# Replacements in a minibinder designed against a histidine kinase

The target is a histidine kinase from a Myxococcales bacterium.

Target sequence: MIELAVIVAAVGYGAYRLVRAQAEARRYLEEGQGEAPLELDHLTPPLKRLALETRTLRISLESPIRALRELGRADIARTQEDIDAVDHALMEATRAVGEWLREVDALAEIDRQRLEDVGGSPEPVRAALIAEHGAFERGRFRVEGRPNLDVRLGQVASELARIEAALQVRSRIYR

Starting binder sequence: MSERRYRLVKALLAPFSRDPKRLRRYLEKPVIYKVVKARLRTFGFSDEEIEEMIEEALRRLEEEA

A model of the two together, with the target as the first chain:
């Protein structure tokens, strides 16, 4: 009895520390970009989580986009290792966007309808992701064979910013 | 180095690789290093702090591997 209670408390404390550490890391990233705090009080729990994840994903795309732009500069020497690192980052970015889309698709109907009502449709993000795949062999990205990848990832980041902003809109009913 | 700073650097490096040996090689090259350094400057860190943060993060990642 006492041993089980100690084990449960230890697991609960470990989970609390993990959640808090993730929140702090996100806050550091947000502060470094000068981002305003998200207003979440008007959202259901699933939509609160989506808003935080949307911002996290948008911010996480900045390094891959910037690296693509640096690779495209005419005055910089590029190595195969630079290309490999950026290829990996593109694969991870595409996977992360796909996971975000699946999470949106998994929303309950009421939350999905709310997202649509505030103008936060995920369809422009889905369309941008499909266009990337339509120009590549399935399941593969190659930075050398993809002109304008920085523009297309920039479009994804821009659409995520719009969805993030849409989730900030308060309903007249809830004001 | 604080845990907050470690997690920030780890988050900036994670898109490029999860393998610290690969990350060390990538950071020897101009593109990835410039991107990571520029990003850390937007957080208000000095160049000296950035170099220390990157090296300490790589050491911690190697210990965890």
């Amino acid at each position: 009895m006492i041993e089980l209670a100690v084990i449960v408390a230890a697991v609960g404390y470990g989970a609390y520390r993990l959640v808090r550490a993730q929140a702090e890391a996100r806050r550091y990233l947000e502060e470094g970009q000068g981002e305003a705090p998200l207003e979440l009080d008007h959202l259901t729990p699933p939509l609160k989580r989506l808003a935080l994840e949307t911002r996290t994903l948008r911010i996480s795309l900045e390094s891959p986009i910037r690296a693509l732009r640096e690779l495209g500069r005419a005055d910089i020497a590029r190595t195969q290792e630079d290309i490999d690192a950026v290829d990996h980052a593109l694969m991870e970015a595409t996977r992360a966007v796909g996971e975000w889309l699946r999470e949106v698709d998994a929303l309950a109907e009421i939350d999905r309808q709310r997202l649509e009502d505030v103008g936060g449709s995920p369809e422009p993000v889905r369309a941008a992701l499909i266009a990337e795949h339509g120009a590549f062999e399935r399941g593969r990205f190659r930075v050398e064979g993809r002109p304008n990848l920085d523009v297309r990832l920039g479009q994804v980041a821009s659409e995520l910013a719009r969805i993030e902003a849409a989730l900030q809109v308060r309903s007249r009913i809830y004001r | 180095m604080s845990e907050r700073r470690y997690r920030l650097v780890k988050a900036l490096l994670a898109p490029f690789s999860r393998d610290p040996k690969r990350l060390r090689r990538y950071l020897e090259k101009p593109v990835i290093y410039k991107v990571v350094k520029a990003r850390l400057r937007t957080f208000g860190f000095s160049d000296e702090e950035i170099e220390e943060m990157i090296e300490e993060a790589l050491r911690r990642l190697e210990e965890e591997a």

All structures and binding effects described here are computational predictions, and none has been measured experimentally.

## 1. Y26->M and R39->Q

Predicted affinity decreases relative to the starting design. Binder Y26, in helix 2, rests against target E81 and A85, while binder R39, in helix 3, forms a salt bridge with target E62. The candidate cannot be placed reliably, and either the lost ring or the lost charge could be responsible.

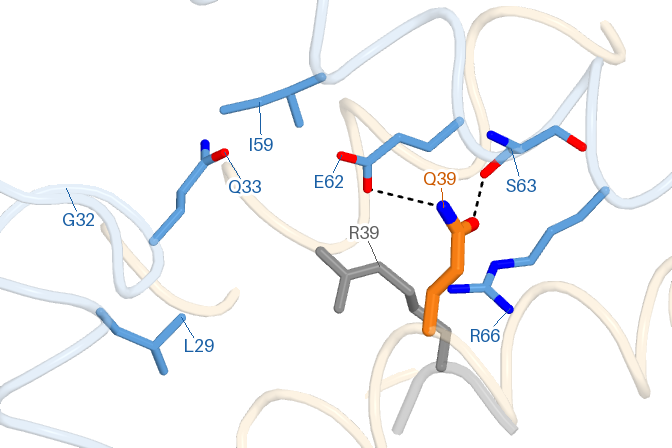
R39->Q with target I59, E62, S63 and R66; close-ups show the old side chain in gray, the new in orange and target residues in blue. The close-ups each come from a single predicted structure, whose polar contacts are dashed; some don't hold up in repeat predictions, and the text doesn't count them.

## 2. L12->M and F16->H

This candidate scores below the starting design, and its binding mode is uncertain. In helix 1, binder L12 only grazes target S63, whereas F16 lies across target S63, A67, A85 and A89. That alanine-rich surface may suit phenylalanine better than polar histidine, although the replacements are not separated.

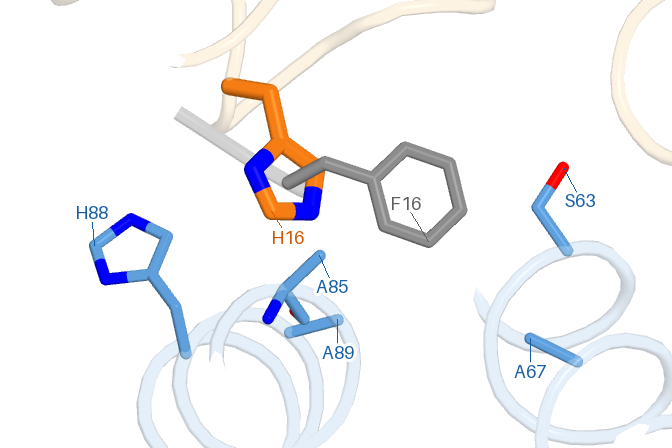
F16->H on the earlier pose, with target S63, A67, A85, H88 and A89.

## 3. S17->V, R25->E and T42->G

Predicted binding is reduced, with no dependable arrangement of the complex. Binder S17 and T42 have no persistent target contacts, but R25 pairs with target E81. Reversing its charge plausibly turns attraction into repulsion, and glycine could also loosen helix 3.

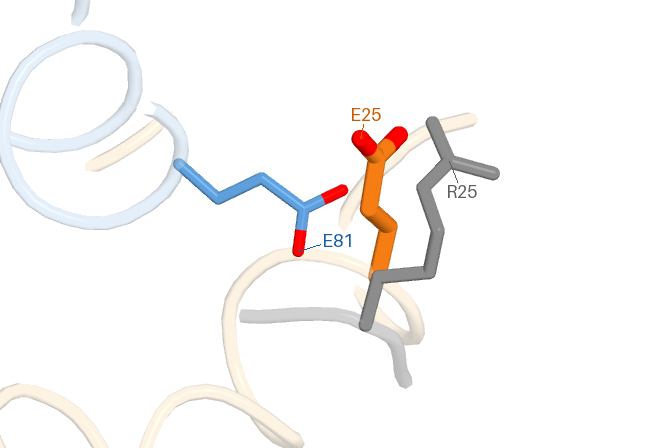
R25->E on the earlier pose, with target E81.

## 4. R7->I and P15->I

The predicted effect is negative, and the candidate's position is unresolved. Binder R7 makes no steady contact, and P15 only brushes target P64, H88 and A89. These sparse contacts do not explain the result, though removing proline may alter the local backbone.

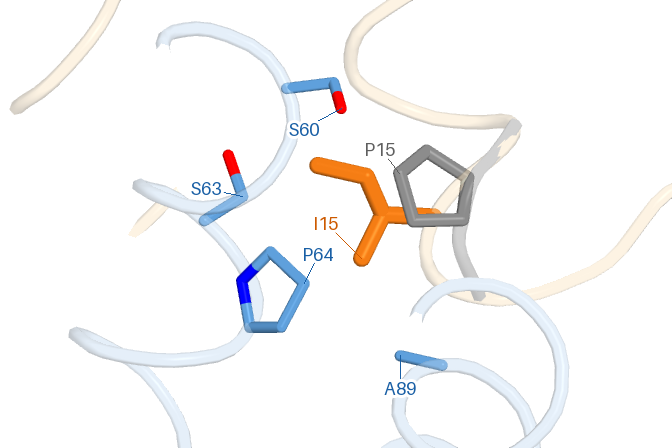
P15->I on the earlier pose, with target S60, S63, P64 and A89.

## 5. P30->D and F43->W

Predicted affinity falls, and no trustworthy pose emerges. Binder P30, in helix 3, lightly touches target A77 and D82, so an aspartate there could meet a like charge. Binder F43 leans on target L29, where tryptophan may be too bulky.

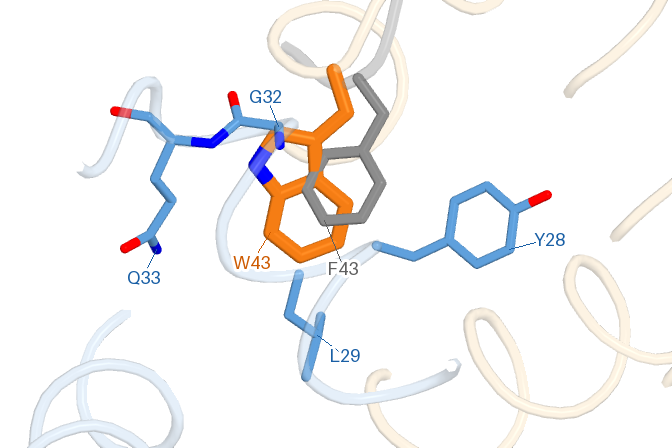
F43->W on the earlier pose, with target Y28, L29, G32 and Q33.

## 6. R18->E and F43->Y

Predicted affinity increases, making this candidate the best design so far. Binder loop position 18 has no lasting target contact before or after, and Y43 keeps the contact with target L29. Elsewhere, the backbones of binder P15 and F16 gain hydrogen bonds to target H88. The benefit may therefore be indirect, and cannot be assigned to either replacement.

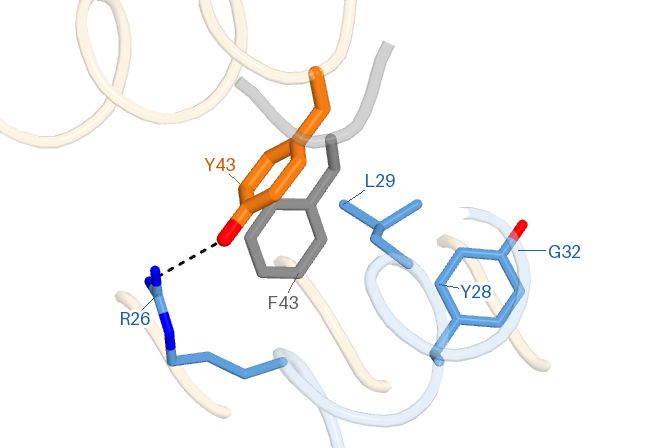
F43->Y with target R26, Y28, L29 and G32.

## 7. F16->R and K34->L

Predicted binding is sharply reduced against candidate 6, leaving the pose in doubt. Arginine puts a charge where binder F16 covers the target's alanine patch, and leucine cannot form the salt bridge between binder K34 and target E70. Both changes could contribute.

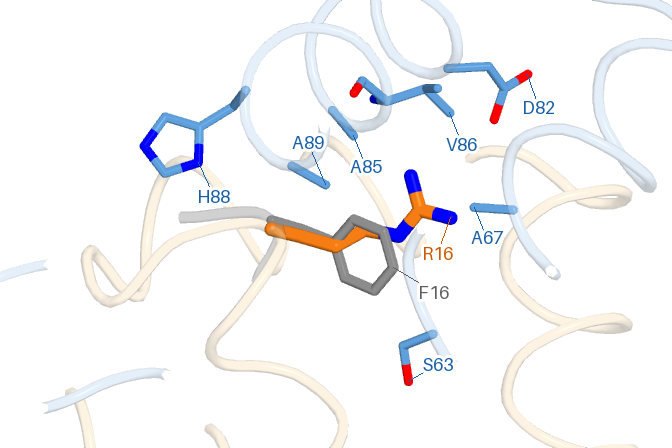
F16->R on the earlier pose, with target S63, A67, A85, H88 and A89.

## 8. P15->N, F16->H and S17->A

The candidate scores far below candidate 6 and lacks a reliable placement. Binder P15 and F16 both contact target A89 and hydrogen-bond through their backbones to H88, which binder S17 merely skims. Making the first two polar may disturb both packing and backbone geometry.

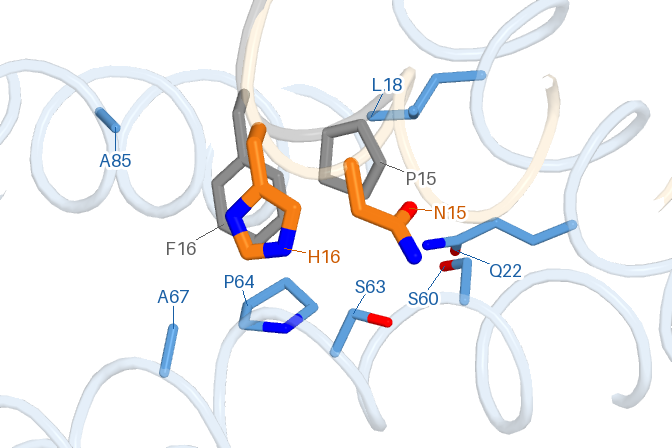
P15->N and F16->H on the earlier pose, with target S60, S63, P64, A67 and A85.

## 9. A11->I, V31->I and R39->N

Predicted affinity rises substantially, and this candidate replaces candidate 6 as the best design so far. Binder A11 has no steady contact, but I11 reaches target T56, I59 and S60. Binder I31 keeps valine's packing against target L71 and D82 and extends to I76 and R78, although the backbone hydrogen bond to D82 disappears. The larger nonpolar side chains appear to fill available space.

Binder R39 pairs with target E62 but sits near the positive R66. Neutral N39 rests against both and hydrogen-bonds to R66, presumably relieving repulsion. The binder also shifts: its P15 meets target S60, A38 meets R66, and Y43 hydrogen-bonds to E62. No replacement can be credited alone.

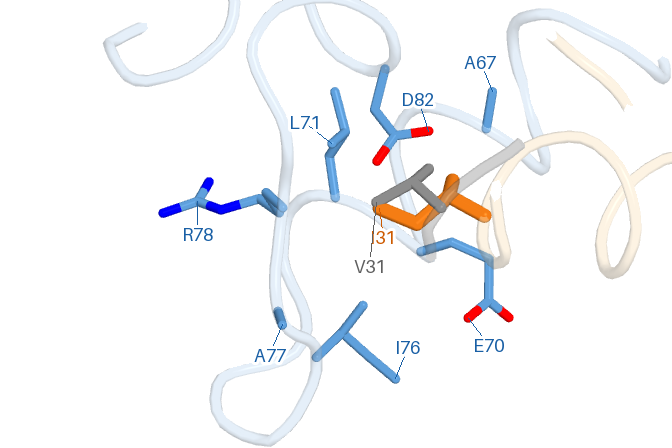
V31->I with target L71, I76, R78 and D82.

## 10. R4->H and F45->L

Predicted binding is essentially unchanged, so candidate 9 is retained. Unlike R4, binder H4 touches target G32 and hydrogen-bonds to its backbone, while L45 preserves phenylalanine's contact with target L29. Binder R5 gains contacts with target L29 and E30, including a salt bridge, but approaches the like-charged R26. Binder Y43 loses target E62, and the gains and losses may cancel.

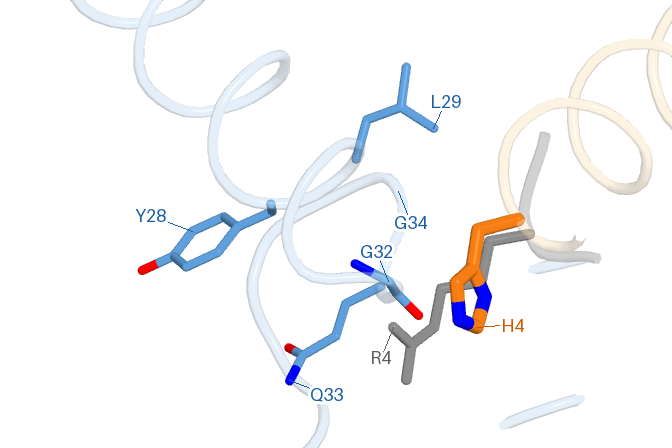
R4->H with target Y28, L29, G32, Q33 and G34.

## 11. S2->T and R7->H

The predicted effect is neutral, and neither replacement is kept. Neither binder position engages the target consistently before or after. Binder P15 loses contact with target P64, apparently at little cost.

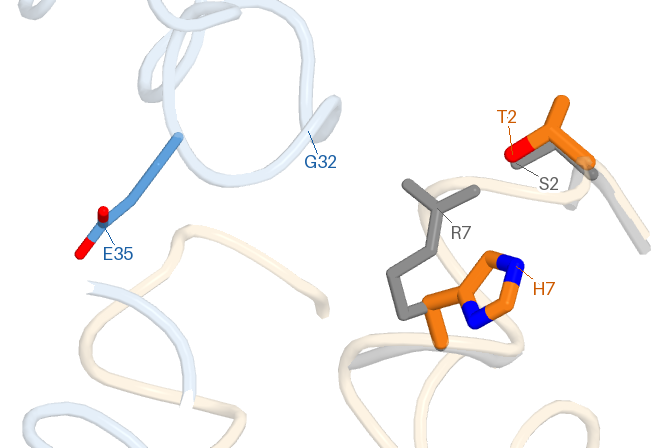
R7->H and S2->T with target G32 and E35.

## 12. K29->N, I31->F and N39->R

Predicted affinity decreases greatly relative to candidate 9. The pose shifts: binder N29 lacks lysine's salt bridge to target E81 and hardly touches Q22, while F31 leaves the site around target L71 and I76 for A25 and R26. Binder R39 pairs with target E35 and E62 but lies near the positive R58. Binder I11, L12 and P15 lose contacts with target I59, S63 and H88, respectively. Phenylalanine may be too large for isoleucine's site, though its effect is not isolated.

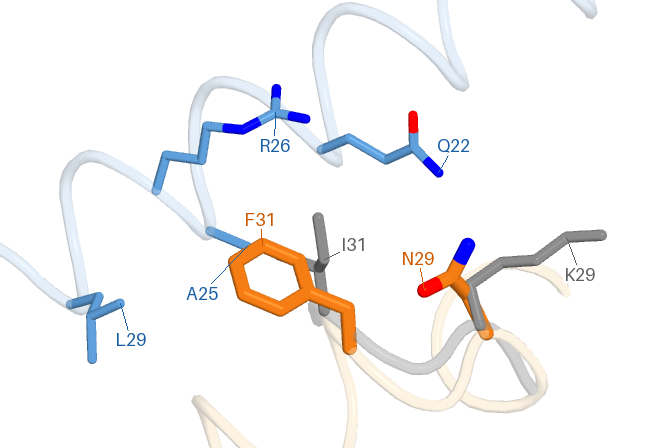
I31->F and K29->N with target Q22, A25, R26 and L29, the old binder superposed on the new pose.

## 13. R7->Q and K29->S

Predicted binding is improved over candidate 9, and both replacements enter the best design so far. Binder position 7 remains without steady contact. In the loop before helix 3, binder S29 trades lysine's salt bridge with target E81 for a hydrogen bond to D82. A short hydroxyl side chain may fit this spot well, although Q7 could contribute indirectly.

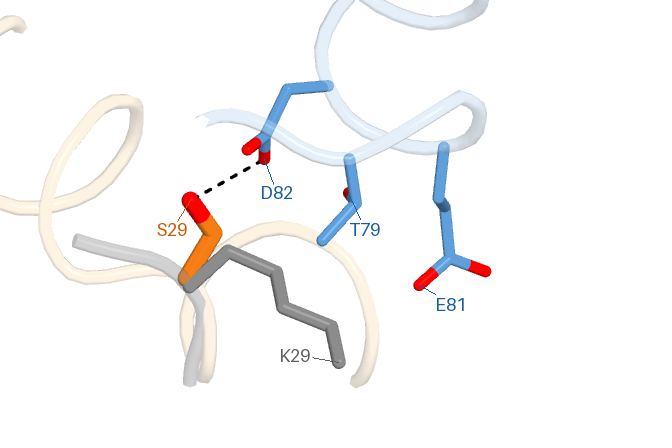
K29->S with target T79, E81 and D82.

## 14. R4->H and L12->I

This candidate scores below candidate 13. Binder position 4 loses a marginal contact with target E35. Binder I12 keeps the backbone hydrogen bond to target S63 but loses leucine's packing against I59. Binder V35 and N39 gain contacts with target S63, while Y43 loses E62 and N39 loses its bond to the E62 backbone. Since R4->H is tolerated in candidate 10, the altered branching at position 12 is the likelier cause.

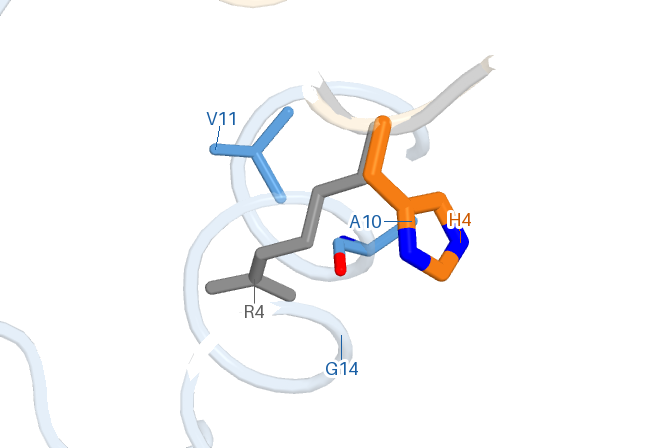
R4->H with target A10, V11 and G14, the old binder superposed on the new pose.

## 15. Y26->F and Y43->L

Predicted affinity falls steeply from candidate 13, with no well-defined pose. Binder Y43 lies against target G34, E35 and E62 and hydrogen-bonds to E62, a bond leucine's side chain cannot make. Binder Y26 also loses its hydroxyl beside target E81 and A85, so either replacement may matter.

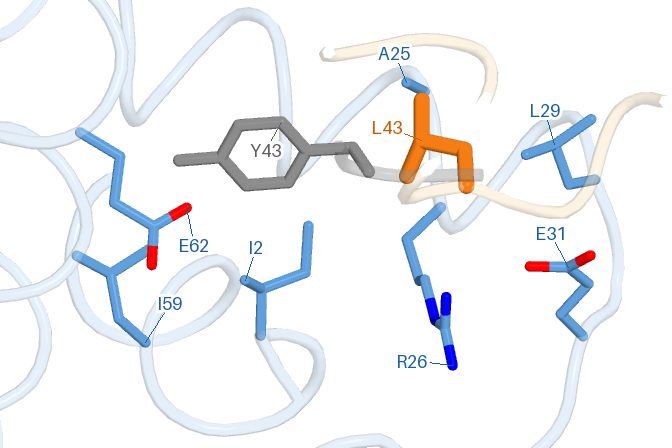
Y43->L with target A25, R26, L29, I59 and E62.

## 16. I11->M and F16->L

The predicted effect is strongly negative relative to candidate 13, and the placement is unreliable. Both replacements stay nonpolar, but flexible methionine may fit target T56, I59 and S60 less well, and leucine lacks the flat ring that covers the target's alanines. Shape appears to matter alongside hydrophobicity.

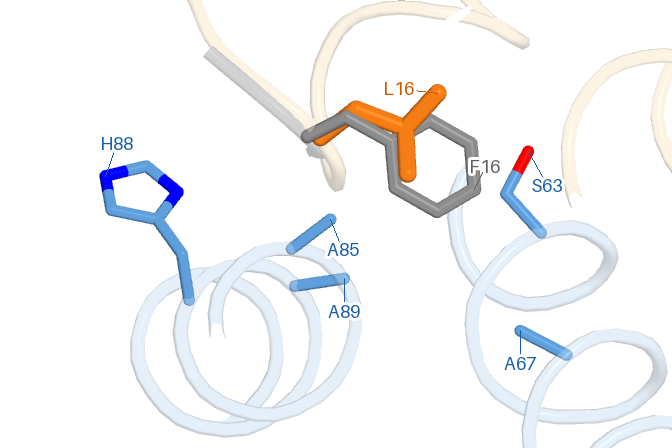
F16->L on the earlier pose, with target S63, A67, A85, H88 and A89.

## 17. P15->Y, I31->Q and N39->W

The candidate scores far below candidate 13 and yields no credible pose. Large rings replace binder P15, beside target S60 and A89, and binder N39, beside target E62 and R66. Glutamine brings a polar group to the site near target L71 and I76. Crowding and poorer nonpolar packing are both plausible causes.

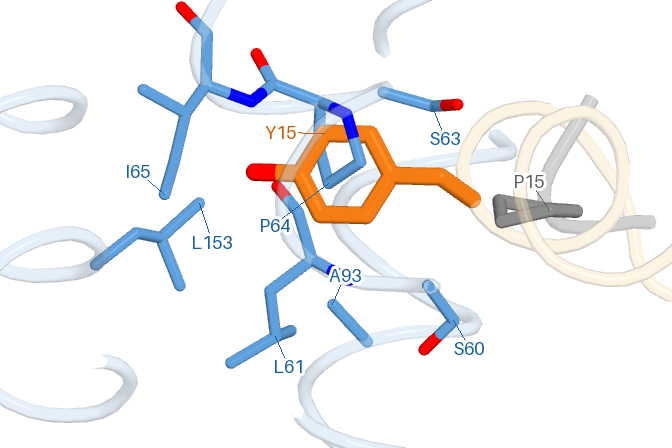
P15->Y on the earlier pose, with target S60, S63, P64 and A93.

## Final design and target preferences

Candidate 13 is the best design overall, with a confidently modelled interface and predicted affinity far above that of the start. It carries R7->Q, A11->I, R18->E, K29->S, V31->I, R39->N and F43->Y.

Final binder sequence: MSERRYQLVKILLAPFSEDPKRLRRYLESPIIYKVVKANLRTYGFSDEEIEEMIEEALRRLEEEA

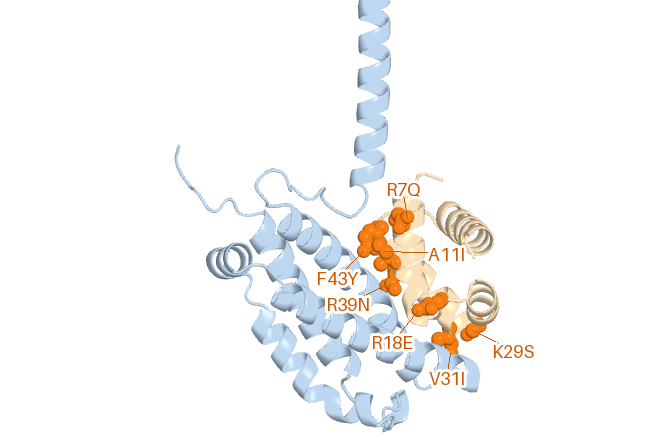
The final complex, with the target in pale blue, the binder in pale orange and side chains that differ from the start as orange spheres.

The predictions favor closely fitted nonpolar side chains at the centre of the interface. In binder helix 1, these are I11 and L12 against target I59, and P15 and F16 against the surface around A89, with backbone hydrogen bonds to target S63 and H88. In helix 3, binder I31 fits beside target L71 and I76, supported by I32 on A85 and V35 on A67.

Around this core, the predictions favor matched polar groups: positive binder R25 and K34 opposite target E81 and E70, small S29 at D82, neutral N39 at E62 and R66, and the Y43 hydroxyl at E62. Binder Y26 adds packing against target E81 and A85.

They disfavor replacing binder P15, F16 or Y26, putting large rings at positions 31 or 39, and placing acidic residues opposite target E81 or D82. Because every candidate combines replacements, these preferences remain inferences at the level of single positions.